The starting design is a nanobody modelled against the ribosomal protein S18 acetylase RimI from Dyadobacter.

Target sequence: MNQVLIIRHAVLHDLPSLLHLANQLSDTVQVSEQYLQEHLSALLADDNHCILVATQEGMVVGYISGYFHQAIYASAMVAYIDEVVVDSGSRARSIGSQMMQKFEKLCQEKGCRLISLATFGAKDFYEKLGYRTKASYFKKSLP

Starting nanobody: QVQLQESGGGLVQPGGSLRLSCAASGTISKIRILGWYRQAPGKERELVASILRSGLTIYAESVEGRFTISRDNVKNTLYLQMNSLKPEDTAMYYCRDWDSSSWGQGTQVTVSS

This is the structural model for those sequences.
């Protein structure tokens, strides 16, 4: 029975697994090893950031990351999900939904009234979890 | 696809040393993440040490200062030098290539008087 999944906060020695998984976000994402070496400790210590890892039999098989902020338009704290990654080599299909459920629980405990995210190709996954699309997502690269 | 084979395990007294080897069937110099895991009976696997393509090494707190991960790109071999061995280091040791998600077969390390 290899189905026991443990979802926990990331720790510093998860760095190689986070690097491995983050490079799976898209064909164009190349996560800097130097960036993670220099910044991961601060991200883990920041109360406004949350990085959860999913482990199966001691191996990291996914992660979810996001942040929290007070938002005037919401009259509340809100959360934004930056990344949800399930290892391409993993066979468990519920890893993503379990990470989402844990993240949502933590958001509720922090008093968040809204969670938002943007997705290119996972619309059905998020709709089954109760997320709805309302607006276009725009981005602009800065020099 | 890289195939991995561990060797170098064995029985050793507390305080002793072993060097584990992981021979790869292909070129390892371009592999972004290589590492060693271990699994003791009745316990989950745990990451012991990893080495990135940049040369950065990362160790579990329980082995830092005692174990050294390295690789030889000419011989396509990953090593784990284990010094000051303790009974709690007893486990099956596996090497892993994160890029291909390949694992070795494992080599047993037993630290006992």
């Amino acid at each position: 029975m290899n189905q026991v999944l443990i979802i926990r906060h990331a720790v510093l020695h998860d760095l190689p697994s986070l690097l491995h998984l983050a490079n799976q976000l898209s064909d164009t994402v190349q996560v800097s090893e130097q960036y993670l070496q220099e910044h991961l400790s601060a991200l883990l210590a920041d109360d406004n950031h949350c990085i959860l890892v999913a482990t199966q039999e001691g191996m990291v098989v996914g992660y979810i990351s996001g942040y929290f902020h007070q938002a005037i338009y919401a009259s509340a704290m809100v959360a934004y999900i930056d990344e949800v990654v399930v290892d391409s080599g993993s066979r468990a299909r519920s890893i993503g939904s379990q990470m989402m459920q844990k993240f949502e629980k933590l958001c509720q405990e922090k008093g968040c009234r809204l969670i938002s995210l943007a997705t290119f190709g996972a619309k059905d996954f998020y709709e089954k979890l109760g997320y709805r699309t309302k607006a276009s997502y725009f981005k602009k690269s800065l020099p | 696809q890289v195939q991995l084979q561990e060797s170098g395990g064995g029985l050793v007294q507390p305080g002793g040393s072993l060097r584990l080897s992981c021979a790869a069937s292909g070129t390892i110099s371009k592999i972004r993440i290589l590492g060693w895991y271990r699994q003791a009976p009745g316990k989950e696997r745990e990451l012991v040490a990893s080495i990135l393509r940049s040369g950065l090494t990362i160790y579990a707190e329980s082995v830092e200062g005692r174990f050294t991960i390295s690789r030889d790109n000419v011989k396509n071999t990953l090593y784990l030098q284990m010094n000051s061995l303790k009974p709690e280091d007893t486990a099956m040791y596996y090497c892993r290539d994160w890029d291909s998600s390949s694992w070795g077969q494992g080599t047993q390390v037993t630290v006992s008087s």

Residues are numbered sequentially along each chain, not by an antibody scheme. All structures are predictions, and each verdict on binding is computed from them rather than measured.

The nanobody rests on a helical stretch of the target that runs from His13 to His20. Ile33 of CDR1 covers target Pro16, Leu19 and His20, while Trp98 of CDR3 lies against His20. In CDR2, Ser50 and Ile58 sit beside target Pro16, and Leu52, Ser54 and Leu56 reach toward a second helical patch at Glu33 and Gln37. Framework residues Glu44, Arg45 and Trp103 meet the target's Glu57, Gly58 and Met59. This design serves as the current lead until a mutant surpasses it.

## Mutant 1: W98H

W98H shrinks the CDR3 tryptophan, which packs against target His20 and shares a backbone hydrogen bond with it. Computed binding goes down sharply, and the mutant cannot be placed on the target with confidence. Histidine is smaller and more polar, so it probably offers too little nonpolar surface at this site.

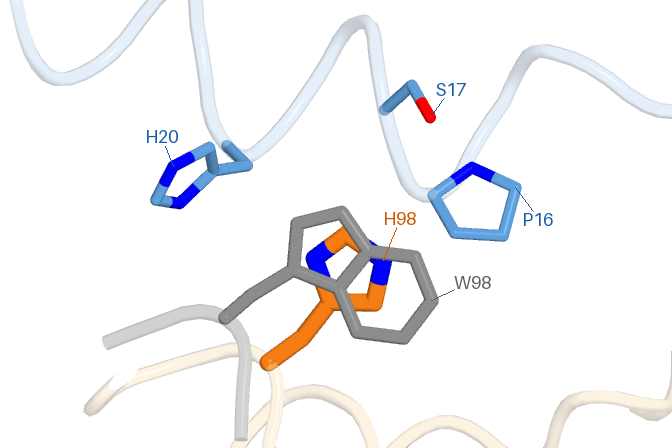
W98H beside target Pro16, Ser17 and His20, with the old side chain gray, the new one orange and target residues blue. Dashes in these pictures mark polar contacts in a single prediction; only those that persist from model to model count as bonds in the text.

## Mutant 2: R32S and S54D

R32S replaces an arginine that only grazes target Asn23 and Glu33, and S54D replaces a serine that hydrogen-bonds to Glu33. The predicted effect is negative, and no reliable binding arrangement emerges. An aspartate would face a glutamate and could repel it, although the loss of the arginine's positive charge may also contribute.

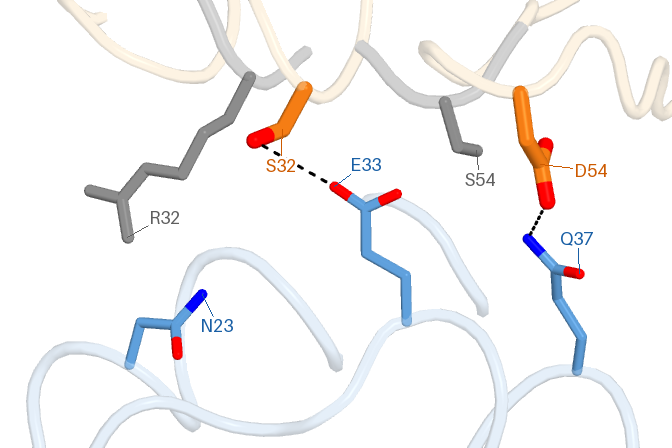
S54D and R32S with target Asn23, Glu33 and Gln37.

## Mutant 3: S50K

In S50K, lysine takes the place of a small CDR2 serine tucked against target Pro16. Predicted affinity decreases steeply. The nanobody's position becomes uncertain, most likely because a long, charged side chain cannot fit where the two proteins approach so closely.

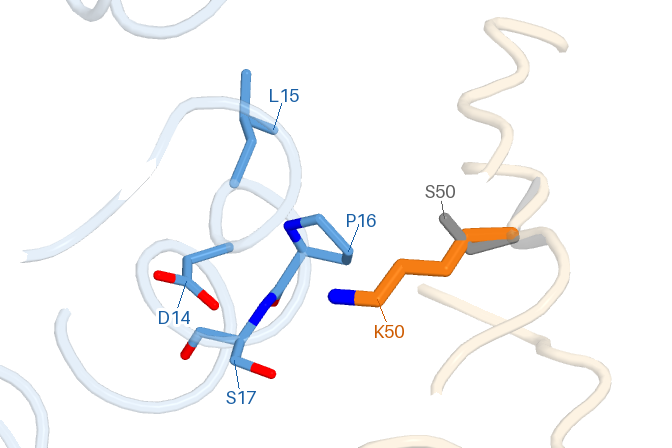
S50K, laid onto the earlier design's pose, near target Asp14, Leu15, Pro16 and Ser17.

## Mutant 4: T57K and W98Y

T57K alters a CDR2 residue with no consistent target contact, while W98Y exchanges the ring that lies on target His20. The pair is predicted to improve binding, and this mutant becomes the current lead.

Tyr98 packs against both Pro16 and His20 of the target, though without the earlier backbone hydrogen bond. Binder Lys57 makes no lasting contact either. Nearby, binder Tyr59 gains a backbone hydrogen bond to target His13, and binder Ile58 loses touch with Leu15. A phenol ring may suit the proline and histidine surface well, but the two mutations are not tested separately.

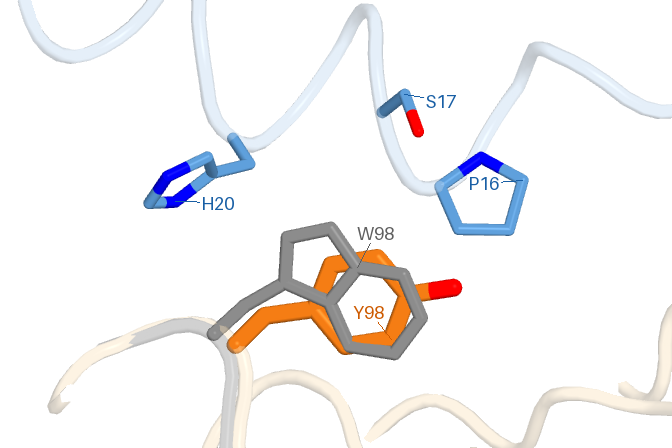
W98Y with target Pro16, Ser17 and His20.

## Mutant 5: L52F and L56N

Two CDR2 leucines change together. Leu52 packs against target Leu19 and Glu33, and Leu56 in the current lead touches target Leu15 and Gln37. With L52F and L56N, computed binding goes down.

Phe52 keeps the old partners and adds target Leu15 and Pro16, while Asn56 trades its packing for a hydrogen bond to Glu33. The ring may crowd the interface, or the new bond may be poor compensation for lost nonpolar contact.

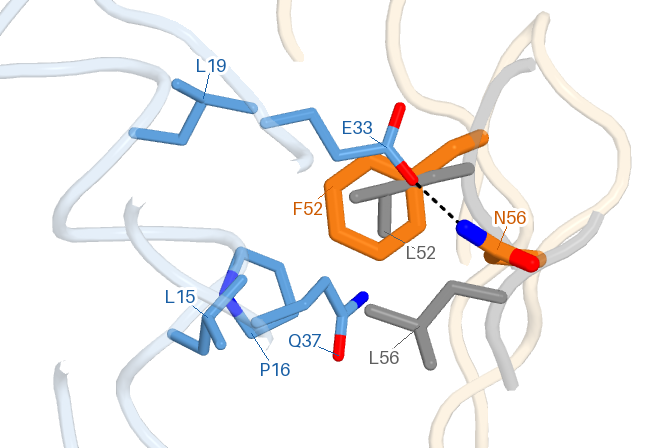
L52F and L56N among target Leu15, Pro16, Leu19, Glu33 and Gln37.

## Mutant 6: D99N

D99N removes the charge from a CDR3 aspartate that makes only glancing contact with target His20. Predicted affinity decreases. Asn99 does form a hydrogen bond to His20, so the contacts do not explain the loss. One possibility is that the negative charge is useful beside a histidine.

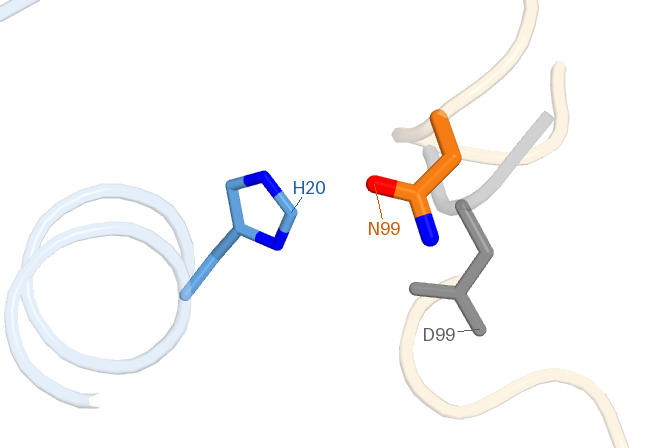
D99N near target His20, with the old binder laid onto the new pose.

## Mutant 7: L56K

L56K puts a lysine in place of the leucine that contacts target Leu15 and Gln37. The mutation is predicted to impair binding. Lys56 retains only Gln37, and although binder Ile58 picks up Leu15, binder Leu52 loses target Leu19. No salt bridge to the nearby target Glu33 appears, which suggests that nonpolar packing is worth more here than a complementary charge.

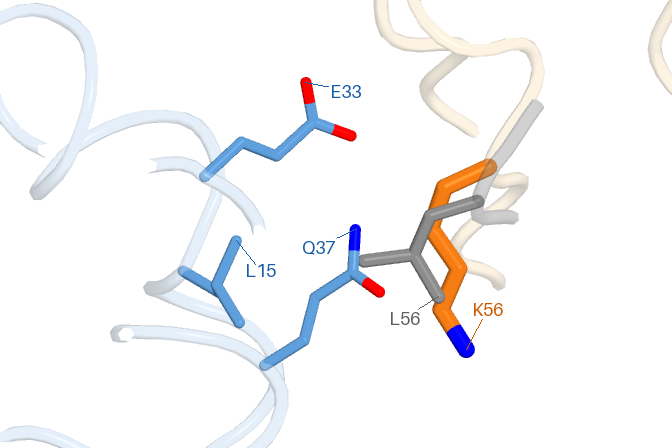
L56K with target Leu15, Glu33 and Gln37.

## Mutant 8: I58V and Y98F

I58V trims a methyl group from the residue resting on target His13 and Pro16. Y98F removes the hydroxyl from the ring on target Pro16 and His20. Computed binding goes up, and both mutations pass into the current lead.

Val58 keeps both of the isoleucine's partners, and Phe98 stays against His20. No new contact accounts for the gain. A snugger fit at binder position 58 or one less polar group to bury at 98 could be responsible.

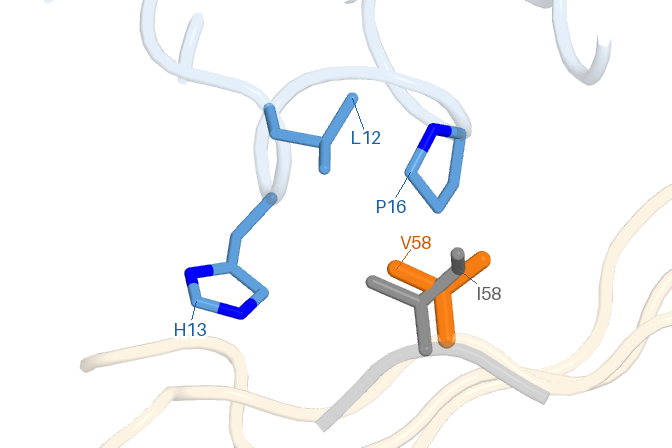
I58V beside target Leu12, His13 and Pro16.

## Mutant 9: R32K

R32K swaps one basic residue for another in CDR1, where the arginine brushes target Asn23 and Glu33. Predicted affinity is essentially unchanged, and the current lead keeps its arginine. Lys32 only skims Glu33, as might be expected of a peripheral position where either positive side chain will serve.

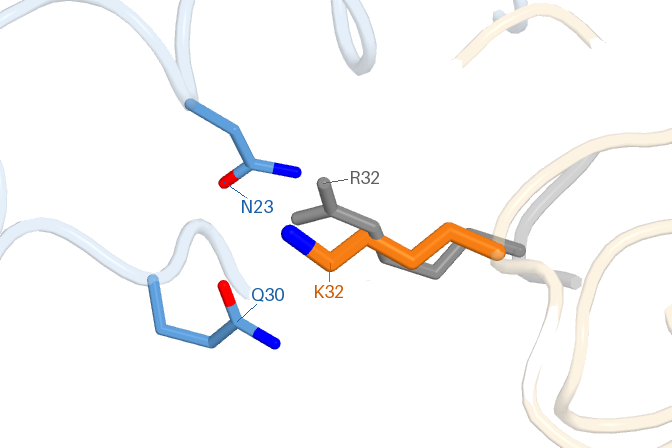
R32K near target Asn23 and Gln30.

## Mutant 10: L56I

Leu56 now touches only target Gln37, and L56I moves its branch point one carbon closer to the backbone. The predicted effect is positive, making this mutant the current lead. Ile56 packs against target Glu33 as well as Gln37. Both have methylene groups beneath their polar tips, and isoleucine's shape probably covers these better while keeping the position nonpolar.

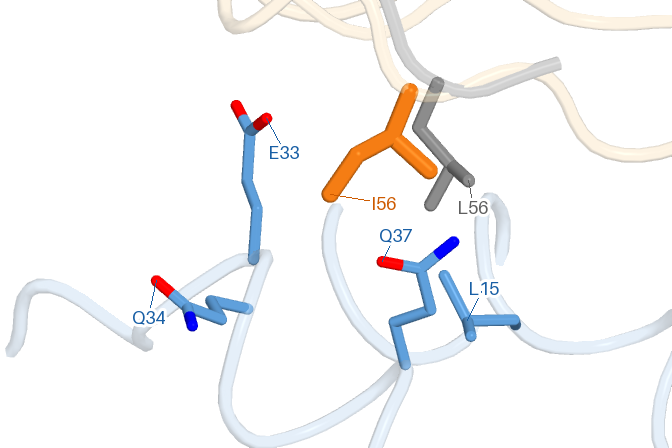
L56I with target Leu15, Glu33, Gln34 and Gln37.

## Mutant 11: L52Y

L52Y introduces a phenol ring where leucine sits against target Leu19 and Glu33. Computed binding drops a long way. The nanobody adopts a different pose, in which Tyr52 meets target His20 and Met59. The original site presumably has too little room for the ring, so these new contacts reflect a displaced binder.

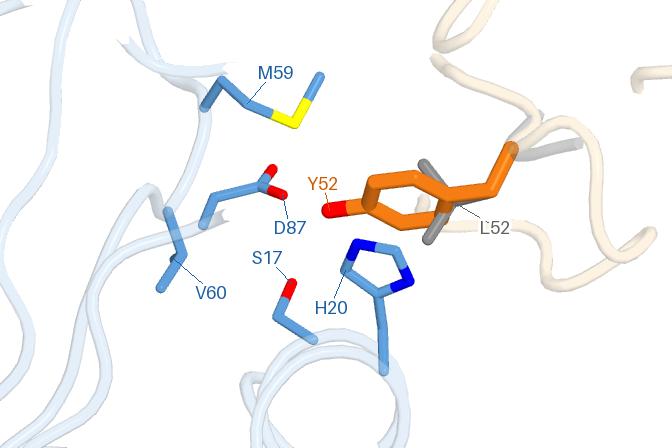
L52Y with target Ser17, His20, Met59, Val60 and Asp87, with the old binder laid onto the new pose.

## Mutant 12: V58Y and F98W

V58Y enlarges the valine on target His13 and Pro16. F98W restores tryptophan in place of a phenylalanine that, in the current lead, covers target Pro16 and His20 and has a backbone hydrogen bond to His20. Together they are predicted to impair binding severely.

Tyr58 adds target Leu15, and Trp98 keeps the packing but not the hydrogen bond. Binder Tyr37 gains target Met59, but other contacts disappear: binder Glu44 with target Gly58, Leu52 with target Leu19, and the backbone hydrogen bond between Ser54 and target Glu33. The added bulk seems to push the nanobody out of register, though neither mutation can be singled out.

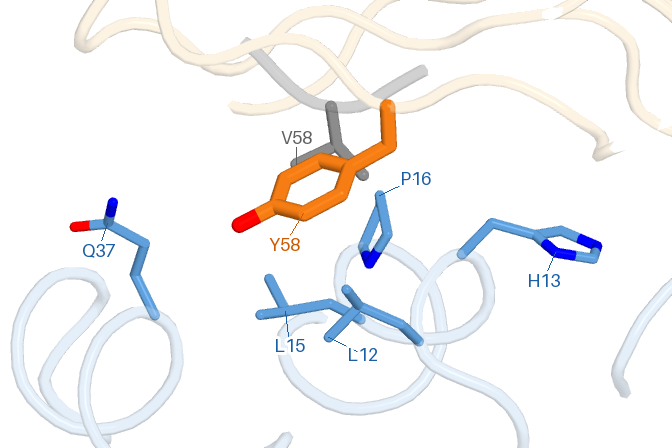
V58Y among target Leu12, His13, Leu15, Pro16 and Gln37.

## Mutant 13: I56K and V58L

I56K replaces the isoleucine on target Glu33 and Gln37, and V58L lengthens the valine on target His13 and Pro16. The predicted effect is strongly negative.

Lys56 holds only Gln37 and Leu58 only Pro16, while binder Leu47 and Ala60 take up contact with target His13. Lysine at 56 has already lowered computed binding by itself, so it is a likely contributor. Leucine's different branching may add to the loss.

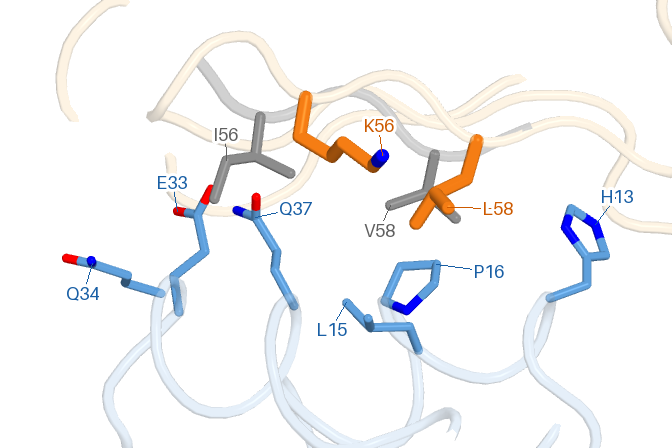
V58L and I56K with target His13, Leu15, Pro16, Glu33, Gln34 and Gln37.

## Mutant 14: L52F

This time L52F is made alone, replacing the leucine on target Leu19 and Glu33. Predicted affinity decreases greatly. Phe52 again extends to target Leu15 and Pro16, and binder Leu47 moves against target His13, but Ser54 loses its backbone hydrogen bond to target Glu33. As with tyrosine, the ring is probably too bulky, touching more of the target while disturbing the fit of CDR2.

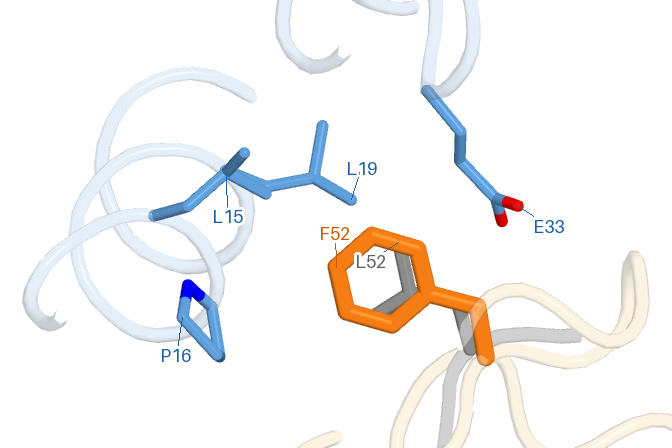
L52F among target Leu15, Pro16, Leu19 and Glu33.

## Mutant 15: S50R

S50R places arginine at the serine next to target Pro16. Computed binding goes down heavily, and the model settles on no convincing pose. The result echoes S50K and supports the inference that this spot cannot hold a long, charged side chain.

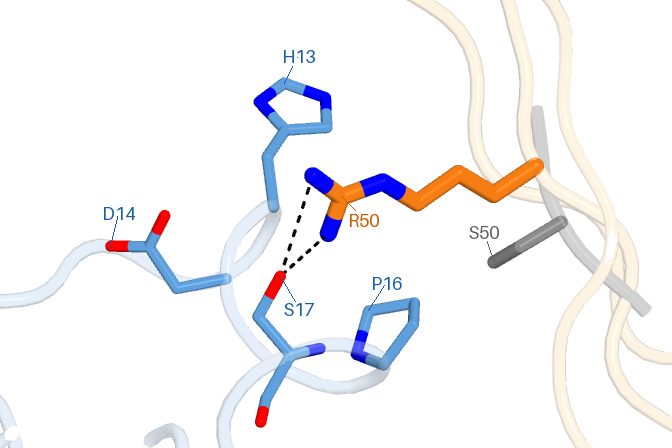
S50R near target His13, Asp14, Pro16 and Ser17.

## What the target wants from a binder

The best design overall is mutant 10, which differs from the start by L56I, T57K, I58V and W98F. Its predicted binding is much stronger, and its interface is modelled with confidence.

Final nanobody: QVQLQESGGGLVQPGGSLRLSCAASGTISKIRILGWYRQAPGKERELVASILRSGIKVYAESVEGRFTISRDNVKNTLYLQMNSLKPEDTAMYYCRDFDSSSWGQGTQVTVSS

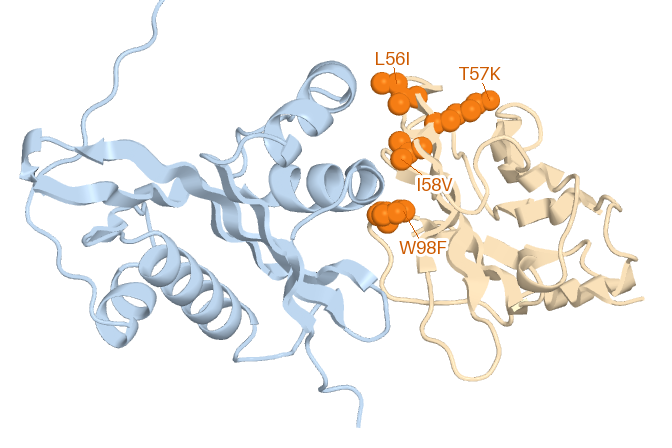
The final complex, with the target pale blue, the binder pale orange and the side chains that differ from the start shown as orange spheres.

The predictions favor close, largely nonpolar packing around target Pro16, Leu19 and His20. Binder Ile33 spans all three, Leu47 and a small Ser50 flank the proline, and Val58 bridges it to target His13. Binder position 98 appears to need a hydrophobic aromatic ring against His20, with phenylalanine in the best design.

At target Glu33 and Gln37, the models favor leucine at binder position 52 and isoleucine at 56, with Arg53 and Ser54 supplying hydrogen bonds to Glu33. Binder Glu44 and Trp103 hold the target's Glu57 to Met59 segment, though neither is varied here. Binder position 32 accepts arginine or lysine, and 99 does better with aspartate than asparagine.

In the binder, the predictions argue against long basic residues at 50, aromatic rings at 52, lysine at 56 and histidine at 98. Aspartate at 54, asparagine at 56 and tyrosine or leucine at 58 are also suspect, although each appears only in a double mutant. On this surface, modest changes that preserve the fit fare better than added bulk, even when the larger side chain touches more of the target.